# A nanobody against a Clostridium helix-turn-helix regulator

The site on this target, a helix-turn-helix transcriptional regulator from Clostridium, posed a problem of mixed chemistry. Leucine, isoleucine and phenylalanine side chains lay among asparagines, aspartates and loop backbone. A binder had to cover the nonpolar groups without stripping water from polar groups that it could not pair. All structures and binding outcomes described here were computed, and none was measured.

Target sequence: MFSNLKTLRIDNSISVDQMKDLLGLKTKAAYYKKESGSVKFTLHEAKKISDFFKLSIEQIFFDSHVPNKNYNTII

Starting nanobody sequence: QVQLQESGGGLVQTGGSLRLSCKASGRTLRPIAMAWSRQAPGKQREFVASILWILGRTYYSGSVKGRFTVSRDNAKETVYLQMNDLKPEDSAVYYCAARVNVFEGGRIVRALYWGRGTQVTVSS

The predicted pose of the binder on its target:
């Protein structure tokens, strides 16, 4: 799951259709599989997303830390 | 940290025009939307106009629709409010606001910032 990418898409009101078209994908499902982490982004796709949001690939695709939430998540 | 600087306020006669500007600055800035609100003495702050940054879609309150135009300059991270056909009831302090994505501990979150405001006074 690319949580930062999902947050950027939702917060900026960008549709999955727009993301699909940005990447040259044929279906919304193809985009969702990549955003969920089930299918990899190519480097070219990552660069297109980085250029679109004007944020680094690191900021968008590399959520830095899952806090020590193991005990809270178990709740 | 985002800082918002409004300018362009002043005194104008009924039927006149003013153009407000709001420049966003800060260490890291990626606006989601920028907006104008206003507050007259003794009244609640009210929404005036907004623009979505990436898509450029605009929204207006009913009281200003057709008279005011919000626009943006992406390169300068500046939002404008063109106010035409001004009326005495438009007199208020006009505030710029920005909803931005910020990077906090490896996560992208939303934050809201307000400017200090600029006075608009419309005389009869």
């Amino acid at each position: 799951m690319f949580s930062n990418l999902k947050t950027l898409r939702i917060d900026n009101s960008i549709s999955v259709d727009q993301m699909k078209d940005l990447l040259g994908l044929k279906t919304k499902a193809a985009y969702y599989k990549k955003e969920s982490g089930s299918v990899k982004f190519t480097l070219h796709e990552a660069k297109k997303i980085s250029d679109f949001f004007k944020l680094s690939i690191e900021q968008i695709f590399f959520d830095s830390h899952v806090p020590n939430k193991n005990y809270n998540t178990i709740i | 940290q985002v800082q918002l600087q409004e300018s362009g306020g002043g005194l104008v006669q009924t039927g006149g025009s003013l153009r407000l500007s709001c420049k966003a600055s800060g260490r890291t800035l990626r606006p989601i939307a920028m907006a104008w609100s206003r507050q007259a003495p003794g009244k609640q702050r009210e929404f005036v106009a907004s623009i979505l940054w990436i898509l450029g879609r605009t929204y207006y309150s009913g009281s200003v629709k057709g008279r005011f135009t919000v626009s943006r300059d992406n390169a300068k991270e500046t939002v404008y409010l063109q106010m035409n056909d001004l009326k005495p009831e438009d007199s208020a302090v006009y505030y710029c606001a920005a909803r931005v994505n910020v990077f906090e501990g490896g996560r992208i979150v939303r934050a809201l910032y307000w400017g200090r405001g600029t006075q608009v006074t419309v005389s009869s």

Residues are numbered sequentially along each chain, not by an antibody scheme, and belong to the binder unless marked as the target's. Each variant was made from, and compared with, the parent sequence, meaning the best design up to that point.

In the starting model, CDR1 placed R30 against target F53 and K54, and I32 against target D11 and N12. In CDR2, I54 and L55 together covered target N12, S13, I14, F52 and F53. CDR3 ran along the helix bearing target N4, L8, D11 and N12, where R110 formed a salt bridge with the aspartate, and it reached target Q59 through F103.

## The three loops and the rim of the site

R30I+I108L gave a poorer predicted binder. R30 had hydrogen-bonded to the backbone of target F53 and rested on target K54, whereas isoleucine, with no side-chain donor, lay against target L55. In CDR3, L108 kept the backbone hydrogen bond to target N4 and the packing on target N4 and L8, and added target T7. The pose shifted, however, separating I32 from target N12 and binder L55 from target S13 and I14. The new nonpolar contacts apparently did not repay those losses, though neither edit could be blamed alone.

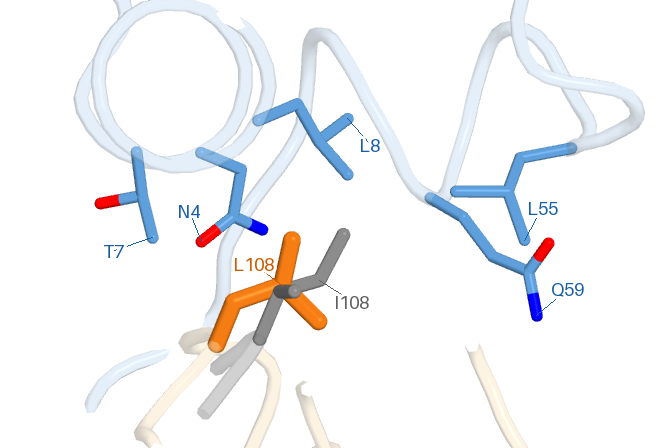
I108L near target N4, T7 and L8, with the old side chain in gray, the new one in orange and target residues in blue. Only one of the repeated predictions is pictured each time, with dashes for its possible hydrogen bonds; the text goes by what most predictions agree on, which may be fewer bonds.

With L52G, predicted affinity decreased sharply. L52, in CDR2, had only grazed target S13, yet the glycine variant could not be placed on the target with confidence. So small a contact hardly explained the result. The leucine may have supported the loop carrying I54 and L55, a job that flexible glycine would do badly.

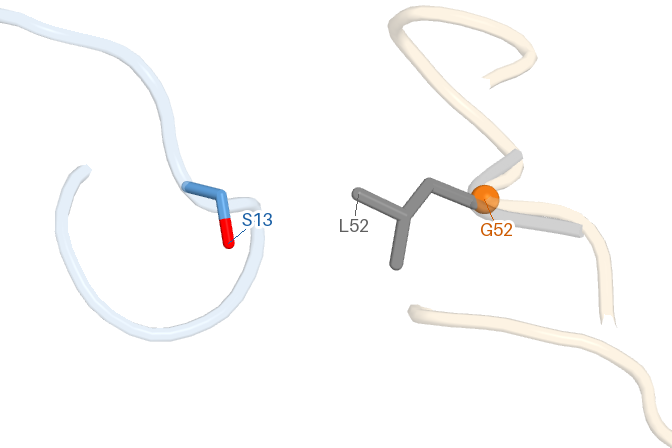
L52G beside target S13, with the variant laid onto the earlier design's pose.

F103L was predicted to improve binding. The phenylalanine had leaned on target Q59, while the smaller leucine made no persistent target contact, so the contacts did not account for the gain. One possibility was that an aromatic ring fitted awkwardly beside this polar residue. F103L entered the parent sequence.

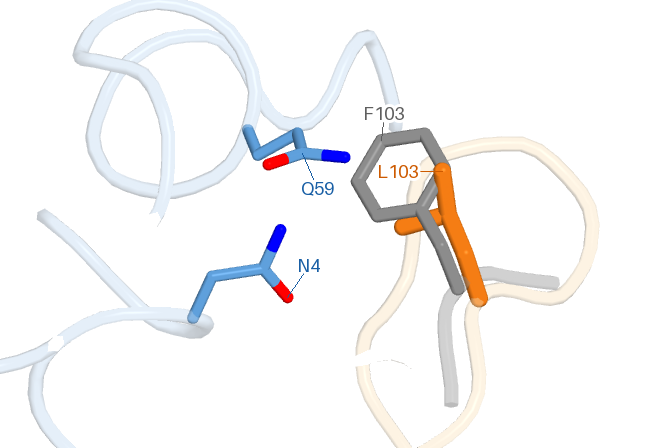
F103L with target N4 and Q59.

## The first helix and the flanking loops

Predicted affinity increased with P31I+N101H. Position 31 in CDR1 barely reached target N12 before or after. In CDR3, N101 had packed on target L8 and hydrogen-bonded to target D11 and N12. Histidine gave up the bond to N12 but kept the one to D11, and its ring lay against both L8 and D11. A flat, polar ring plausibly suited a spot where a leucine adjoined a carboxylate, although removing the proline could also have helped.

Nearby, R30 lost its bond to the target F53 backbone and gained packing on target L55, while I32 lost contact with target N12. Both edits were carried forward.

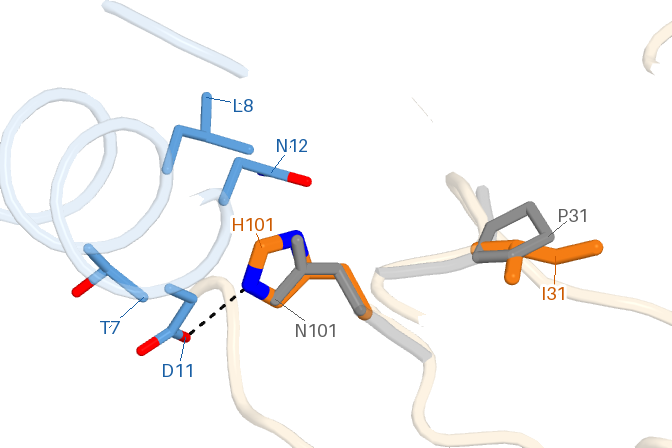
N101H and P31I with target T7, L8, D11 and N12.

L52A+I54V+G106Q+R107K produced a much poorer predicted binder. In CDR2, A52 lost the faint touch on target S13, and V54 kept target N12 but no longer reached target F53. In CDR3, Q106 preserved the backbone bond to target N4 and added packing on target D63 and S64, while K107 stayed as peripheral as the arginine. R30 swung back from target L55 to the F53 backbone. Shrinking two hydrophobic CDR2 residues was a plausible cause, but the four edits were not separated.

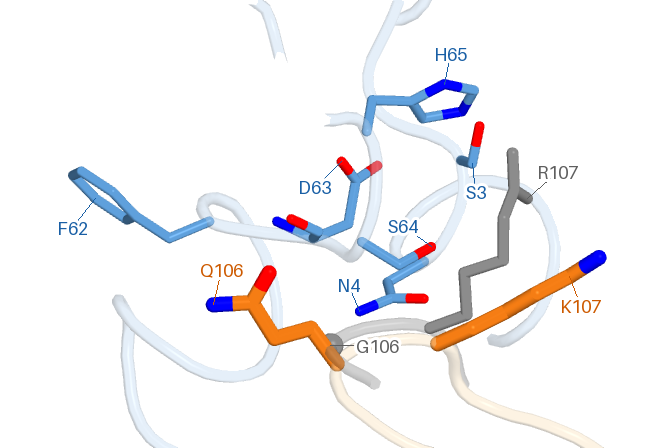
G106Q and R107K near target N4, D63, S64 and H65.

L52M+L112E left predicted affinity about the same. Methionine packed on target N12, where leucine had only skimmed target S13, and position 112 in CDR3 had no stable target contact in either form. Given the glycine and alanine variants, this suggested that position 52 needed hydrophobic bulk more than any particular contact. The parent sequence was retained.

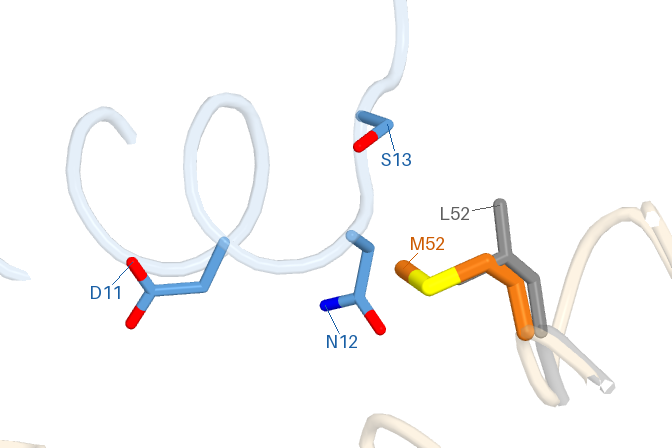
L52M with target D11, N12 and S13.

A33S+G106S+A111R+L112E yielded a better predicted binder. Only position 106, among these, touched the target consistently. Serine kept glycine's backbone hydrogen bond to target N4, and it also packed on target D63 and hydrogen-bonded to that residue's backbone. A short hydroxyl side chain could plausibly pair with an exposed loop without crowding it. R110 lost its packing on target D11 but kept the salt bridge.

Serine offered the most visible explanation, but the other edits might have acted through loop shape. All four joined the parent sequence.

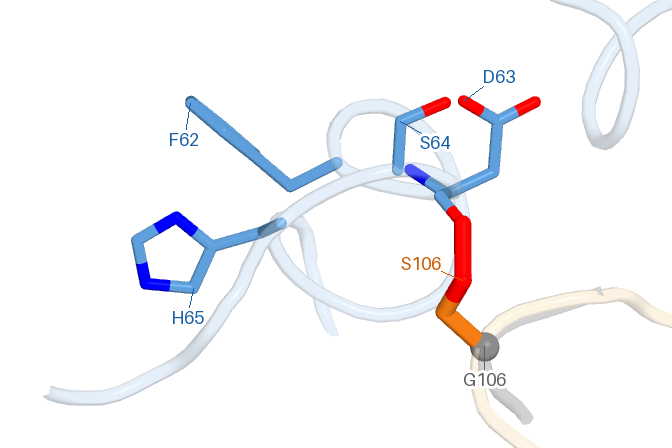
G106S beside the target loop of F62, D63, S64 and H65.

## CDR3 against target Q59, D11 and D63

L103Y was predicted to impair binding severely. Leucine now lay at the very edge of contact with target Q59, and tyrosine restored firm packing there, while H101 gained contact with target T7. Both phenylalanine and tyrosine had thus pressed on the glutamine and fared worse than leucine. Aromatic bulk seemed unwelcome here, despite the extra contact it made.

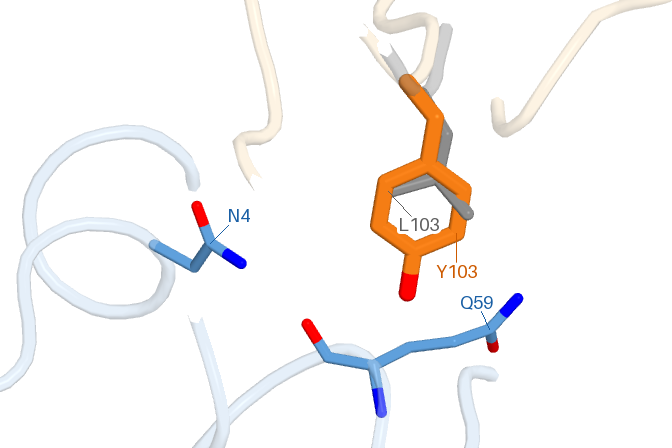
L103Y with target N4 and Q59.

R110G decreased predicted affinity. The salt bridge to target D11 disappeared, and glycine scarcely touched the aspartate. R99 formed a salt bridge with D11 instead, which may have cushioned the loss without fully replacing the geometry offered by R110.

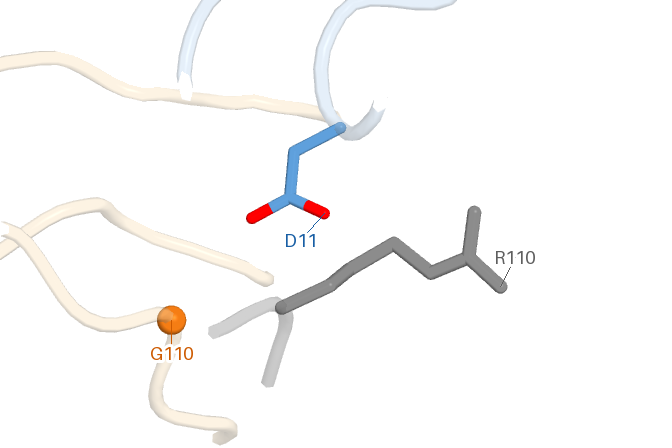
R110G beside target D11.

For L29M+R110L, the predicted decrease in affinity was large. L29 in CDR1 had packed on target L55, and methionine did not hold that contact. L110 barely reached target D11, and this time no substitute salt bridge appeared. I54 also lost target F52, while I32 picked up target N12 and H101 picked up target T7. Losing a nonpolar contact and a charge pair together could explain the size of the drop, though the share of each was unknown.

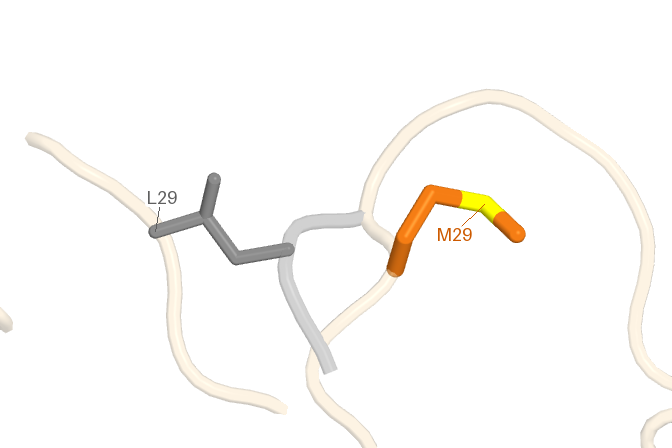
L29M with the old binder laid onto the new pose and no target residue close enough to be drawn.

I31T+L55M+S106E+I108V was a far poorer predicted binder than the parent sequence. Three of the edits changed little: T31 still brushed target N12, M55 still packed on target I14, and V108 kept its contacts with target N4 and L8. E106 retained the backbone bond to target N4, but traded the bond to the target D63 backbone for one to that of S64, packing on both residues. R30 regained its bond to the target F53 backbone. A glutamate beside an aspartate may have been repelled, although the other edits could have contributed.

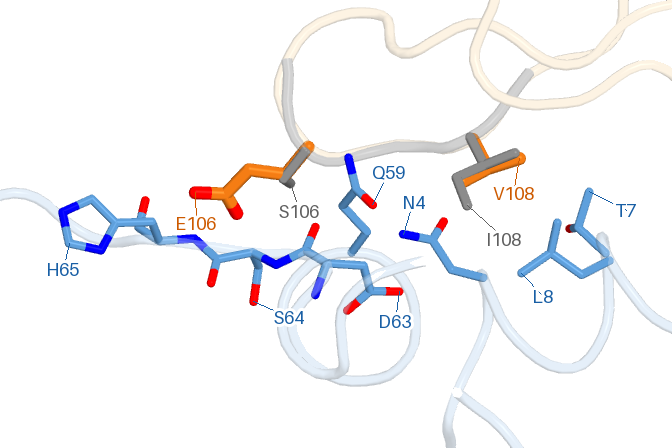
S106E and I108V near target N4, L8, D63 and S64.

## The loops around target L8, D11 and L55

L29R+I32P+S106H+R110T was predicted to impair binding greatly. No reliable pose emerged, so only the former contacts could be examined. L29 had packed on target L55, I32 on target D11 and S106 on target D63, while R110 had supplied the salt bridge. The variant put a charge at a nonpolar contact, removed another from a charge pair and constrained CDR1 with proline, any of which might have been costly.

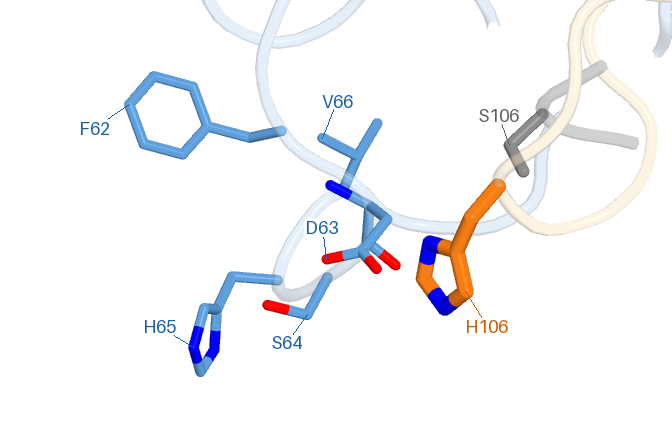
S106H beside target F62, D63, S64, H65 and V66.

Predicted affinity also decreased steeply with L29F+R30S+S33A+H101F, which left the binder's position uncertain. In the parent sequence, R30 had hydrogen-bonded to the target K54 backbone and, like L29, packed on target L55. Serine probably lacked the reach for this. Phenylalanine at 101 kept a ring but could not donate a hydrogen bond to target D11. S33A reversed an earlier edit at a position without stable contacts.

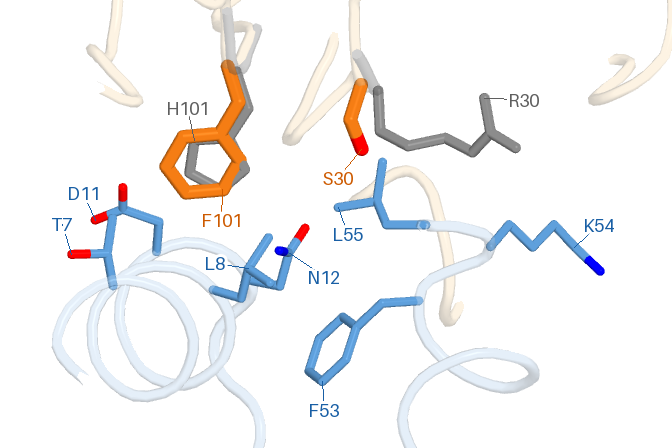
H101F and R30S near target L8, D11, K54 and L55, with the variant laid onto the earlier design's pose.

H101I alone made a much poorer predicted binder. Histidine had covered target L8 while hydrogen-bonding to target D11, and with isoleucine no convincing complex formed in the model. Asparagine and histidine had both offered a donor here, so the likely fault was a purely nonpolar, branched side chain facing the carboxylate.

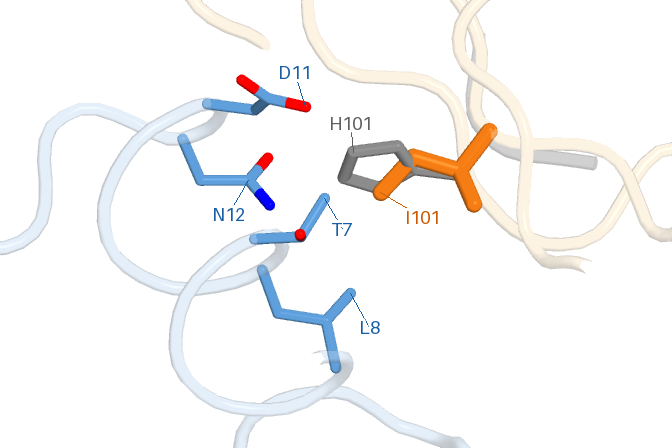
H101I with target T7, L8, D11 and N12, the variant being laid onto the earlier design's pose.

L52E+S106T+R107Y+I108Q brought a large decrease in predicted affinity, and the pose was unresolved. Glutamate replaced the hydrophobic bulk at position 52, and polar glutamine replaced the isoleucine that had covered target L8. Threonine added a branch beside target D63, and tyrosine replaced an arginine that had only skirted target N4 and D63. The two losses of hydrophobic character were reasonable suspects, but neither was isolated.

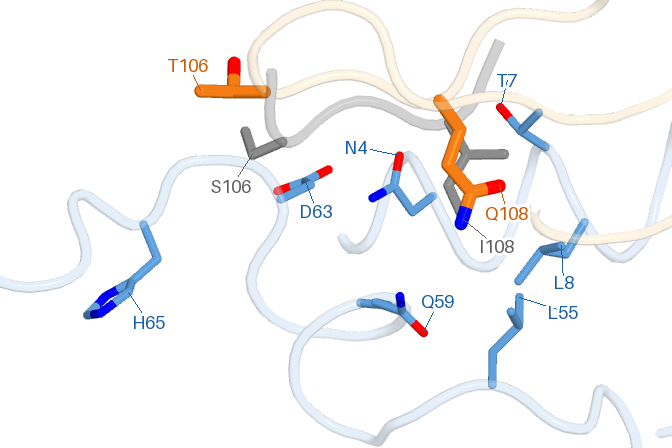
I108Q and S106T near target N4, L8 and D63, with the variant laid onto the earlier design's pose.

I32K was predicted to impair binding heavily. Isoleucine had packed on target D11, so lysine might have seemed a natural partner, yet the variant had no dependable pose. The aspartate was already engaged by H101 and R110. Another positive charge may have crowded them, or CDR1 may have needed the isoleucine's compact nonpolar shape.

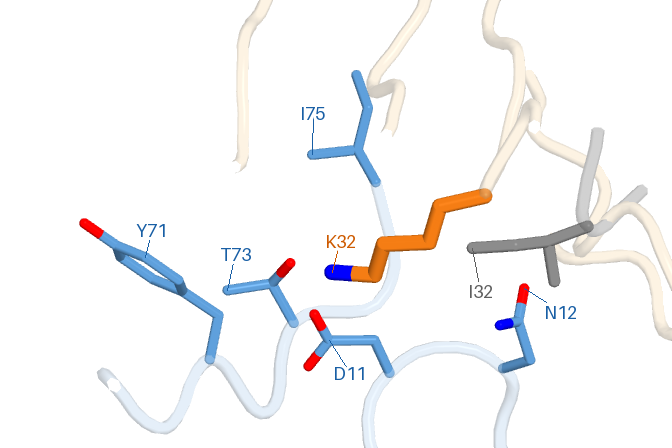
I32K near target D11 and N12, with the variant laid onto the earlier design's pose.

L29Y+R30N+H101F+S106G was a markedly poorer predicted binder, again without a trustworthy pose. It replaced both CDR1 residues that had rested on target L55, removed the donor facing target D11 and withdrew the serine that had engaged target D63. Glycine at 106 had been compatible with a pose earlier, so that reversion seemed unlikely to be the whole cause.

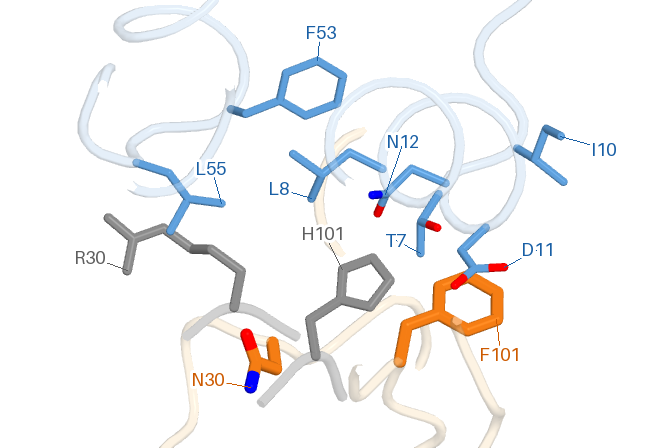
H101F and R30N near target L8, D11, F53 and L55, with the variant laid onto the earlier design's pose.

## What this target wants from a binder

The best design overall carried P31I+A33S+N101H+F103L+G106S+A111R+L112E. It was a far better predicted binder than the starting nanobody, and its interface was modelled with confidence.

Final nanobody sequence: QVQLQESGGGLVQTGGSLRLSCKASGRTLRIISMAWSRQAPGKQREFVASILWILGRTYYSGSVKGRFTVSRDNAKETVYLQMNDLKPEDSAVYYCAARVHVLEGSRIVRREYWGRGTQVTVSS

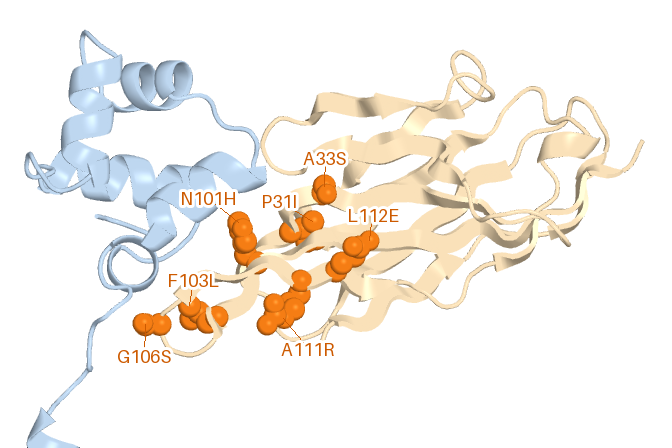
The whole final complex, with the target in pale blue, the binder in pale orange and side chains that differ from the start as orange spheres.

The predictions favored surrounding target D11 with three kinds of side chain: a hydrogen-bond donor at 101 that also covered target L8, a salt-bridging arginine at 110 and a nonpolar isoleucine at 32. Single edits supported each of these choices. They also favored leucine over an aromatic ring at 103, and hydrophobic bulk at 52, where leucine or methionine served despite little target contact.

The remaining preferences rested on combined edits and were less certain. L29 and the long R30 covered the edge at target K54 and L55. I54 and binder L55 supplied aliphatic packing around target I14, F52 and F53. I108 covered target L8, and a small, polar S106 met target D63, with both holding target N4 through their backbones.

The predictions argued against a purely nonpolar residue at 101, lysine at 32, an aromatic at 103, loss of the charge at 110 and loss of the side chain at 52. Extra contact was a poor guide by itself, since several variants touched more of the target at the edited position and were still poorer predicted binders.